The starting design is a 68-residue minibinder that lays two helices against its target, a tautomerase-like protein from Pseudonocardia. All structures and binding effects here are computed, and none is measured.

Target sequence: MGADPVMVVVRVKAPADVDPYTLEAELTRAICARPMTAELVLLPSWRRRSEGGLRRHDFVALLCAARTRSPSELTRAAEKIMGKAVRKRFGVAASAKVRPARSPEEIDAFWCSLRGTPCRL

Starting design: MSEEERRRRRRRKFLHLLRVIRFLAKLIPMVARRYARGKMSADQAKKKIKELIEDIEQAIKEAKEVIQ

Here is the predicted structure of the unmutated complex.
Amino acid sequence: MGADPVMVVVRVKAPADVDPYTLEAELTRAICARPMTAELVLLPSWRRRSEGGLRRHDFVALLCAARTRSPSELTRAAEKIMGKAVRKRFGVAASAKVRPARSPEEIDAFWCSLRGTPCRL
Amino acid sequence: MSEEERRRRRRRKFLHLLRVIRFLAKLIPMVARRYARGKMSADQAKKKIKELIEDIEQAIKEAKEVIQ
Repeated sequence: MGADPVMVVVRVKAPADVDPYTLEAELTRAICARPMTAELVLLPSWRRRSEGGLRRHDFVALLCAARTRSPSELTRAAEKIMGKAVRKRFGVAASAKVRPARSPEEIDAFWCSLRGTPCRL
Repeated sequence: MSEEERRRRRRRKFLHLLRVIRFLAKLIPMVARRYARGKMSADQAKKKIKELIEDIEQAIKEAKEVIQ
């Protein structure tokens, strides 16, 4: 029985013409390379606008490692992997930032966003 | 929008919905562990698991509609 998955929020900046679901698939492929697995889901980005030809996309993810790792180590590893992947695929201006979810309530709000329903809080 | 573009969008949305389903399904054992550790009551855990199951069922319904 491994450690609990680490729930994180992922922010990616990528060229404005990149399809968000293509980005979701590419990030999932990159992060599921060993030694990490993830379930990564695109969040609605209806309130974000592009600047300088880049558009911000947010994801929520559950990160699991094949080996024991601290949540901060896992978060940093995911950020490095995703950042490298987006720069390689979409250019050096692209970036990824990863942080732990701030609270269980933040996660519930993401659920409401994913389903397009009012938050239950 | 071309027919090929419509098909690609539909396929991508379908795959997105499958990721949603997998994500939600992984939250159920996390709720069970929080209950087992005394972090939530049995009633809270039951309510949350019921909500997660309902959300999964809705995502499955949407996925079926996408591939009709």

Helix 1 supplies most of the interface. Its F23 rests among target E39, V41, V60, A61 and L62, while its basic side chains pair with target D4, D19, E24 and E39. Helix 2 adds salt bridges to target D108, R115 and R120. This design is the first lead, and every replacement is made in the binder.

Step 1 is R to F at position 19, in helix 1, where the arginine lies against target A25 and forms a salt bridge with E24. Once it is introduced, the predicted interaction weakens sharply. No reliable pose emerges, but a plausible reason is that a bulky, nonpolar ring suits this polar spot poorly.

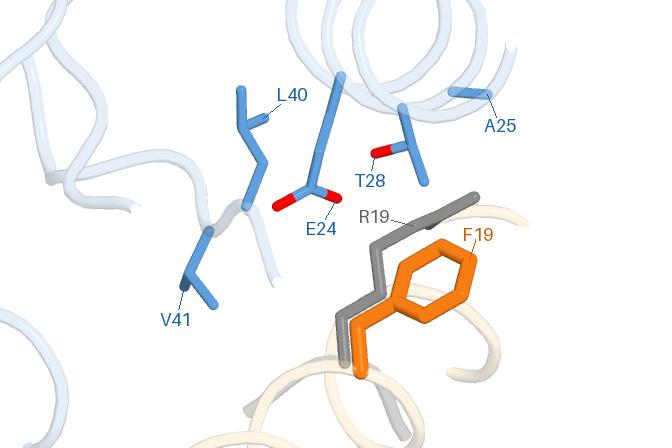
R to F at position 19, overlaid on the earlier pose near target E24 and A25, with the old side chain gray, the new one orange and target residues blue. The close-ups each come from a single predicted structure, whose polar contacts are dashed; only those that persist from model to model count as bonds in the text.

Step 2 is H to R at position 16, whose ring touches target Y21 and hydrogen-bonds to E24. The variant is predicted to perform far worse than the current lead, and it cannot be placed with confidence. Arginine could in principle pair with target E24, so the loss suggests that the compact ring matters more than added charge.

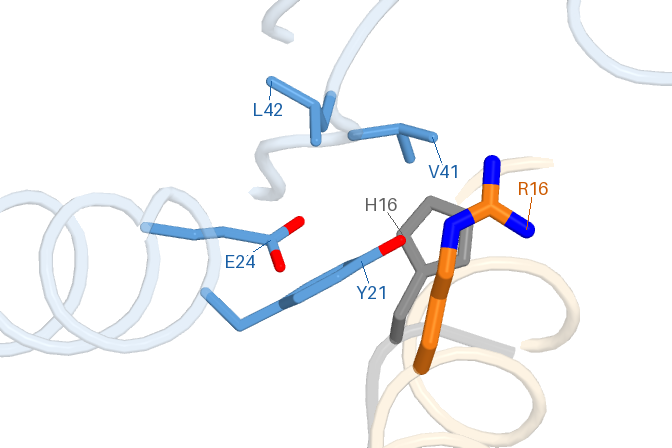
H to R at position 16, with target Y21, E24, V41 and L42.

Step 3 combines K to L at position 13, K to R at position 26 and M to I at position 40. K13 grazes target Y21, K26 forms a salt bridge with target E39, and M40, in the binder's loop, has no lasting contact. With these built in, the target is expected to find an essentially unchanged partner, and the lead stays. L13 packs against target Y21, R26 trades target E39 for L62, I40 remains out of contact, and binder E62 reaches target C119. Gains and losses may cancel.

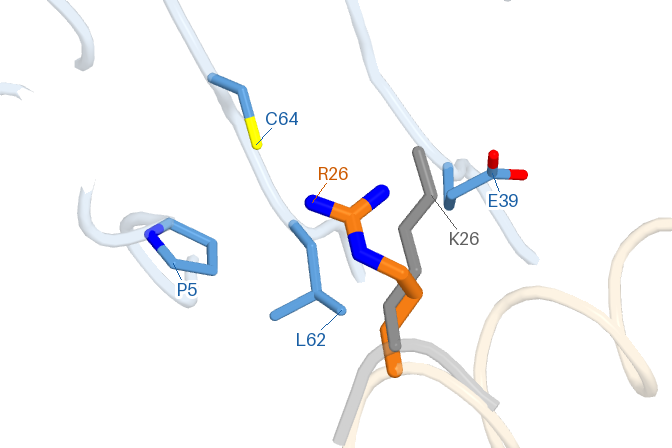
K to R at position 26, with target E39, L62 and C64.

Step 4 is L to H at position 24, where helix 1 leans on target W111. Predicted recognition is intact but no better, so the replacement is not kept. Histidine meets the same tryptophan, and apparently either side chain can cover it in this setting.

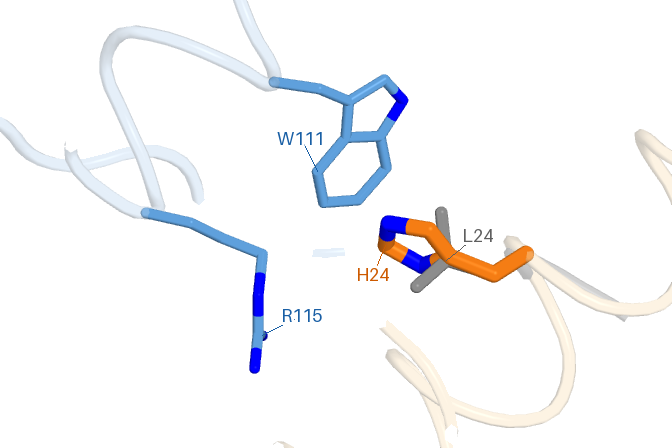
L to H at position 24, with target W111 and R115.

Step 5 is K to I at position 26, replacing the lysine paired with target E39. The predicted effect on binding: unfavorable. I26 settles against target L62, and binder R12 gains a hydrogen bond to target T22. Neither seems to repay the loss of a positive charge near the glutamate.

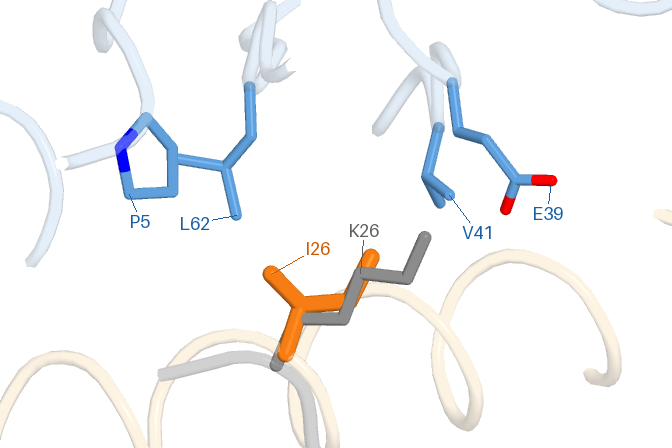
K to I at position 26, with target E39, V41 and L62.

Step 6 changes helix 2: Q to K at position 44, E to F at position 51 and D to N at position 55. Q44 has no steady partner, while E51 and D55 form salt bridges with target R120 and R115, respectively. The set is a predicted improvement and becomes the current lead. K44 pairs with target E105, F51 lies on target W111 and C112, and N55 hydrogen-bonds to that tryptophan. Elsewhere, binder F23 reaches target I107 and binder E62 pairs with target R115. Aromatic packing and new ion pairs probably outweigh the lost bridges, though no single replacement can take the credit.

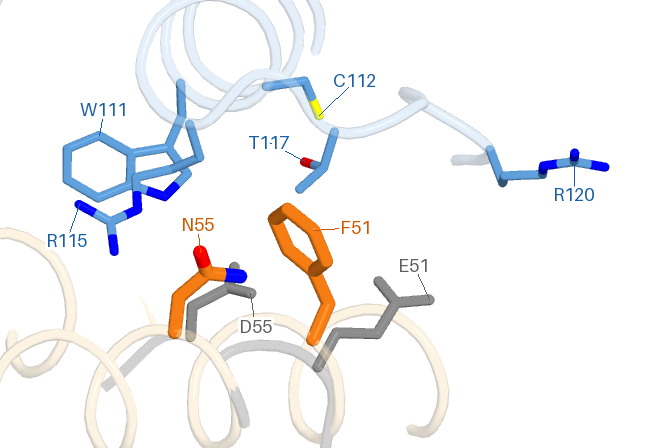
E to F at position 51 and D to N at position 55, with target W111, C112, R115 and R120.

Step 7 makes F to K at position 23, K to R at position 26 and Q to I at position 58. F23 occupies the patch around target V41, V60 and L62, K26 pairs with target E39, and Q58 brushes target R115. Once these are introduced, the modelled interaction weakens greatly, leaving no dependable pose. Burying a lysine's charge in a hydrophobic patch is the likeliest cause, although it is not tested alone.

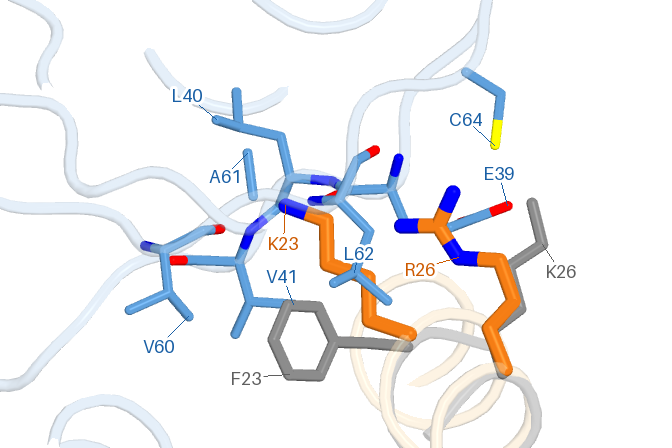
F to K at position 23 and K to R at position 26, overlaid on the earlier pose near target E39, V41, V60 and L62.

Step 8 brings R to M at position 9, R to N at position 19 and K to R at position 47. R9 has no stable contact, R19 pairs with target E24, and K47 rests on target L121. The variant is predicted to outperform the current lead and takes its place. N19 hydrogen-bonds to target T28 and the backbone of L40, while M9 stays free and R47 only skims target L121. The contacts point to a good fit for a small polar group at position 19, without isolating it.

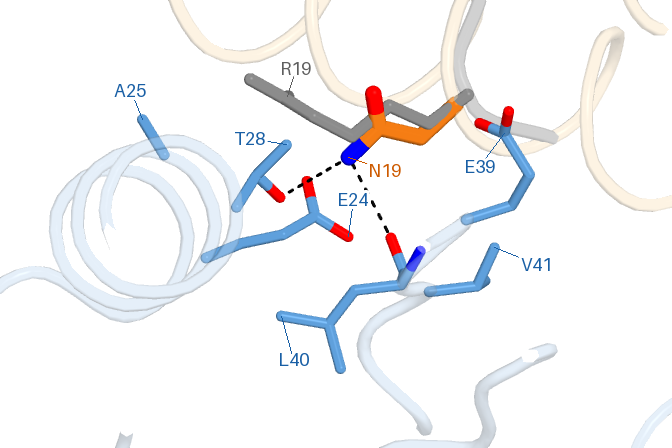
R to N at position 19, with target E24, T28 and L40.

Step 9 joins R to Y at position 22, K to Y at position 26 and K to Q at position 44. R22 and K26 both pair with target E39, and K44 with target E105. With these engineered in, the target is expected to find a far looser partner. There is no trustworthy pose to inspect, but stripping positive charges from an interface with an acidic surface is a reasonable explanation.

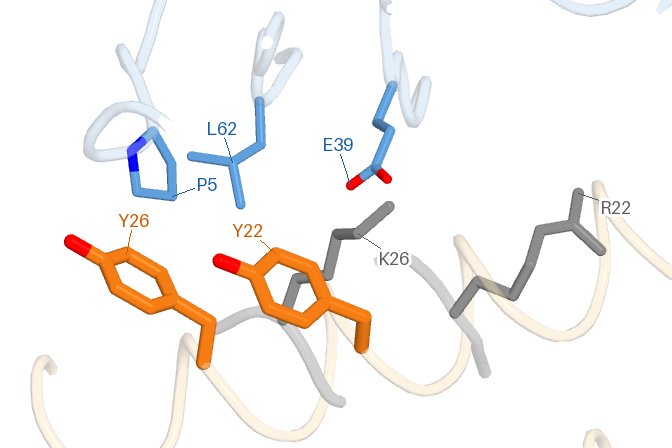
R to Y at position 22 and K to Y at position 26, with target P5, E39 and L62.

Step 10 tries V to I at position 20, R to H at position 33 and K to Y at position 48. V20 sits against target V41 and W111, while R33 and K48 pair with target D4 and D108, respectively. In this variant, predicted recognition is much poorer, and the pose is uncertain. Crowding at position 20, lost salt bridges or both could be responsible.

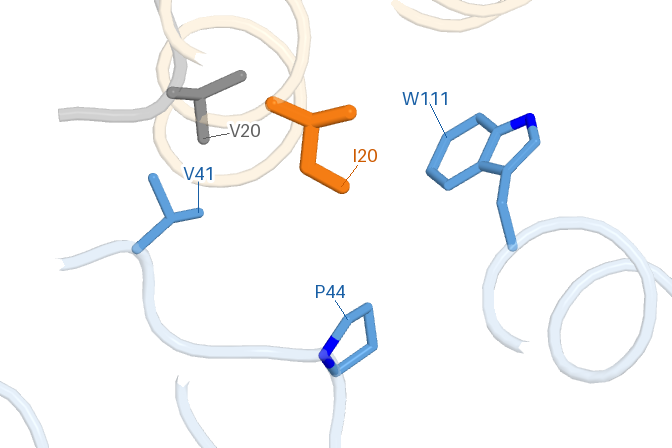
V to I at position 20, with target V41, P44 and W111.

Step 11 is K to I at position 13 in helix 1, with L to Y at position 52 in helix 2. Neither old residue holds a steady contact. The predicted effect: favorable, and both are carried forward. I13 packs against target Y21, Y52 hydrogen-bonds to target D108, and binder K48 gains a bridge to target E105. The benefit probably comes from engaging idle positions without giving up existing contacts.

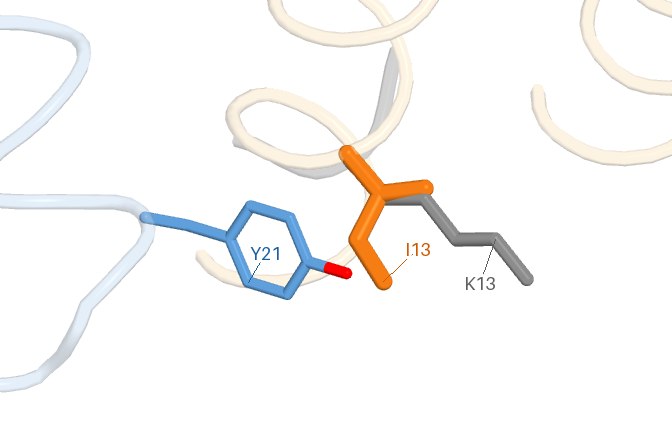
K to I at position 13, with target Y21.

Step 12 combines L to A at position 27, R to S at position 34 and K to L at position 48. L27 touches target L62, R34 grazes target P104, and K48 bridges target E105 and D108 while resting on L121. The set is a predicted setback. A27 hardly reaches target M7 and L62, S34 makes no lasting contact, and L48 meets target D108 with no charge to offer. Thinner packing and lost ion pairs may both contribute.

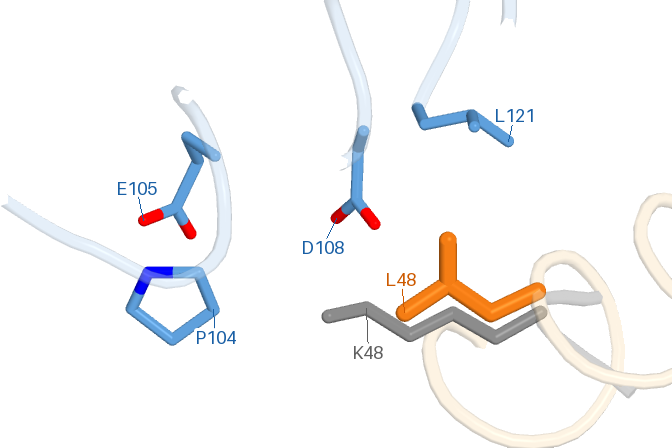
K to L at position 48, with target E105, D108 and L121.

Step 13 is K to Y at position 48 and N to H at position 55. The lysine pairs with target E105 and D108, and the asparagine now hydrogen-bonds to target R115. Once both are introduced, the computed interaction weakens. Y48 hydrogen-bonds to target D108 and touches L121, while H55 lies against target R115 without the hydrogen bond. A neutral ring seems a poor substitute for a charge between two carboxylates, though position 55 may share the blame.

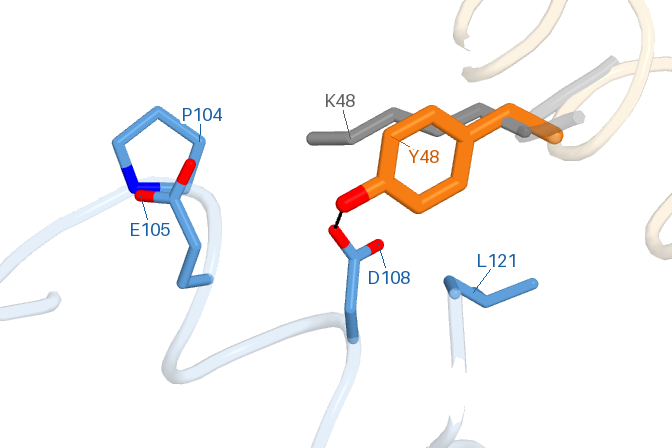
K to Y at position 48, with target E105, D108 and L121.

Step 14 makes K to D at position 26 and R to M at position 33, where the old residues form salt bridges with target E39 and D4, respectively. The variant is predicted to perform worse than the current lead. D26 puts a negative charge beside target E39, and M33 loses hold of the target. Repulsion likely adds to the cost of the missing bridges.

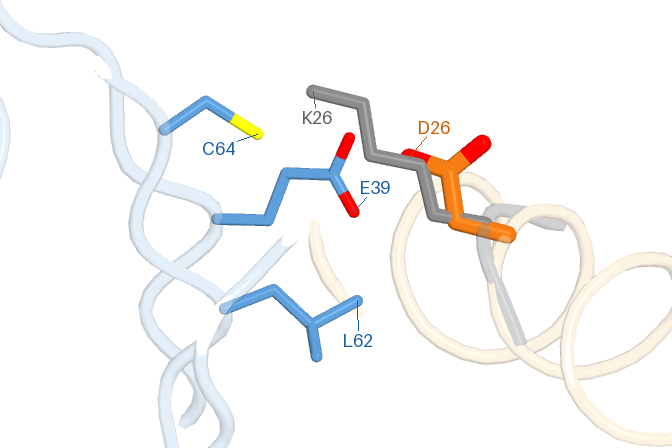
K to D at position 26, with target E39, L62 and C64.

Step 15 is L to H at position 24, now in a lead where the leucine still rests on target W111. With histidine built in, the target is expected to find a tighter partner, and this becomes the current lead. H24 keeps the tryptophan contact, while binder K26, F51 and Y52 gain packing against target C64, R115 and D108, respectively. Binder V20 loses target V41, and binder E62 its bridge to target R115. The same replacement is neutral in step 4, so its value appears to depend on the intervening changes, perhaps F51 on the same tryptophan. Its own contacts do not explain the difference.

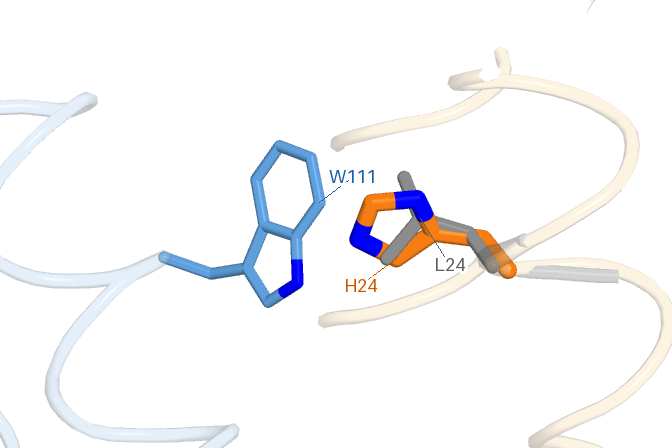
L to H at position 24, with target W111.

Step 16 pairs R to N at position 22 with H to I at position 24. R22 forms a salt bridge with target E39, and H24 lies on target W111. In this variant, predicted recognition is poorer. Both new residues touch the same partners, but the bridge is gone. Binder F51 and E54 also lose target R115, which binder E62 regains, and Y52 stops packing against target D108. The lost charge and a shift along helix 2 are both plausible causes.

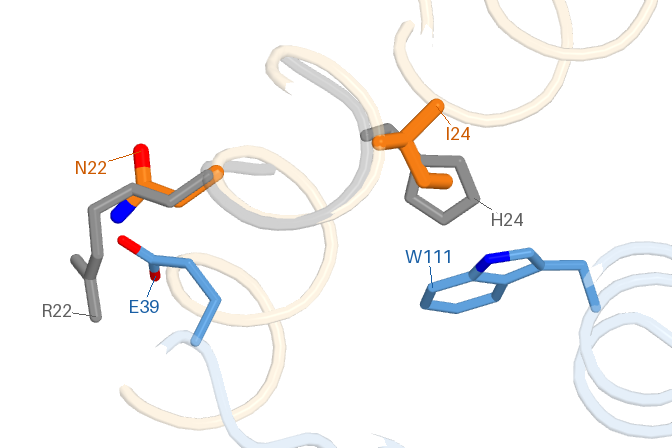
R to N at position 22 and H to I at position 24, with target E39 and W111.

Step 17 is K to R at position 26 alone, where the lysine pairs with target E39 and touches L62 and C64. The predicted effect: essentially none, and the lead stays. Arginine keeps the bridge and the contact with target L62, though not C64, suggesting that positive charge matters more here than which residue supplies it.

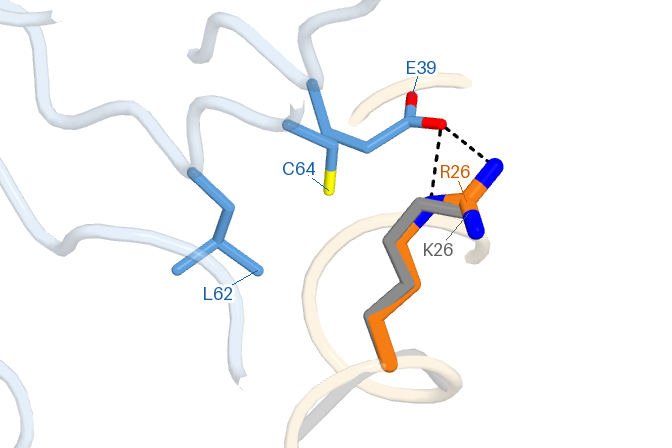
K to R at position 26, with target E39, L62 and C64.

The best design overall is the lead from step 15, carrying the replacements of steps 6, 8, 11 and 15. It is predicted to bind far better than the start, with a confidently modelled interface.

Final design: MSEEERRRMRRRIFLHLLNVIRFHAKLIPMVARRYARGKMSADKAKRKIKFYIENIEQAIKEAKEVIQ

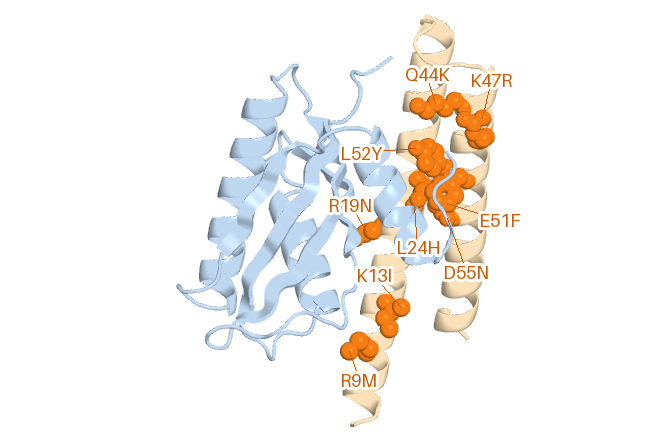
The final complex, with the target pale blue, the binder pale orange and side chains that differ from the start as orange spheres.

Against this target, the predictions favor a hydrophobic center flanked by positive charge. At the center, binder F23 covers the patch around target V41, V60, L62 and I107, with L27 and M30 packing nearby, while binder V20, H24 and F51 gather on target W111. Around it, they favor basic residues at binder positions 22 and 26 for target E39, at 33 for target D4, and at 44 and 48 for the E105 and D108 region. Histidine is preferred to arginine at position 16. The favored sets also place a hydrophobic side chain at 13, a small polar one at 19, and hydrogen-bonding groups at 52 and 55.

The clearest things to avoid, from single replacements, are phenylalanine at 19, arginine at 16 and isoleucine at 26. Grouped replacements also argue against a charge at 23, a smaller side chain at 27, an acid at 26, and neutral residues in place of the basic ones that face the target's carboxylates.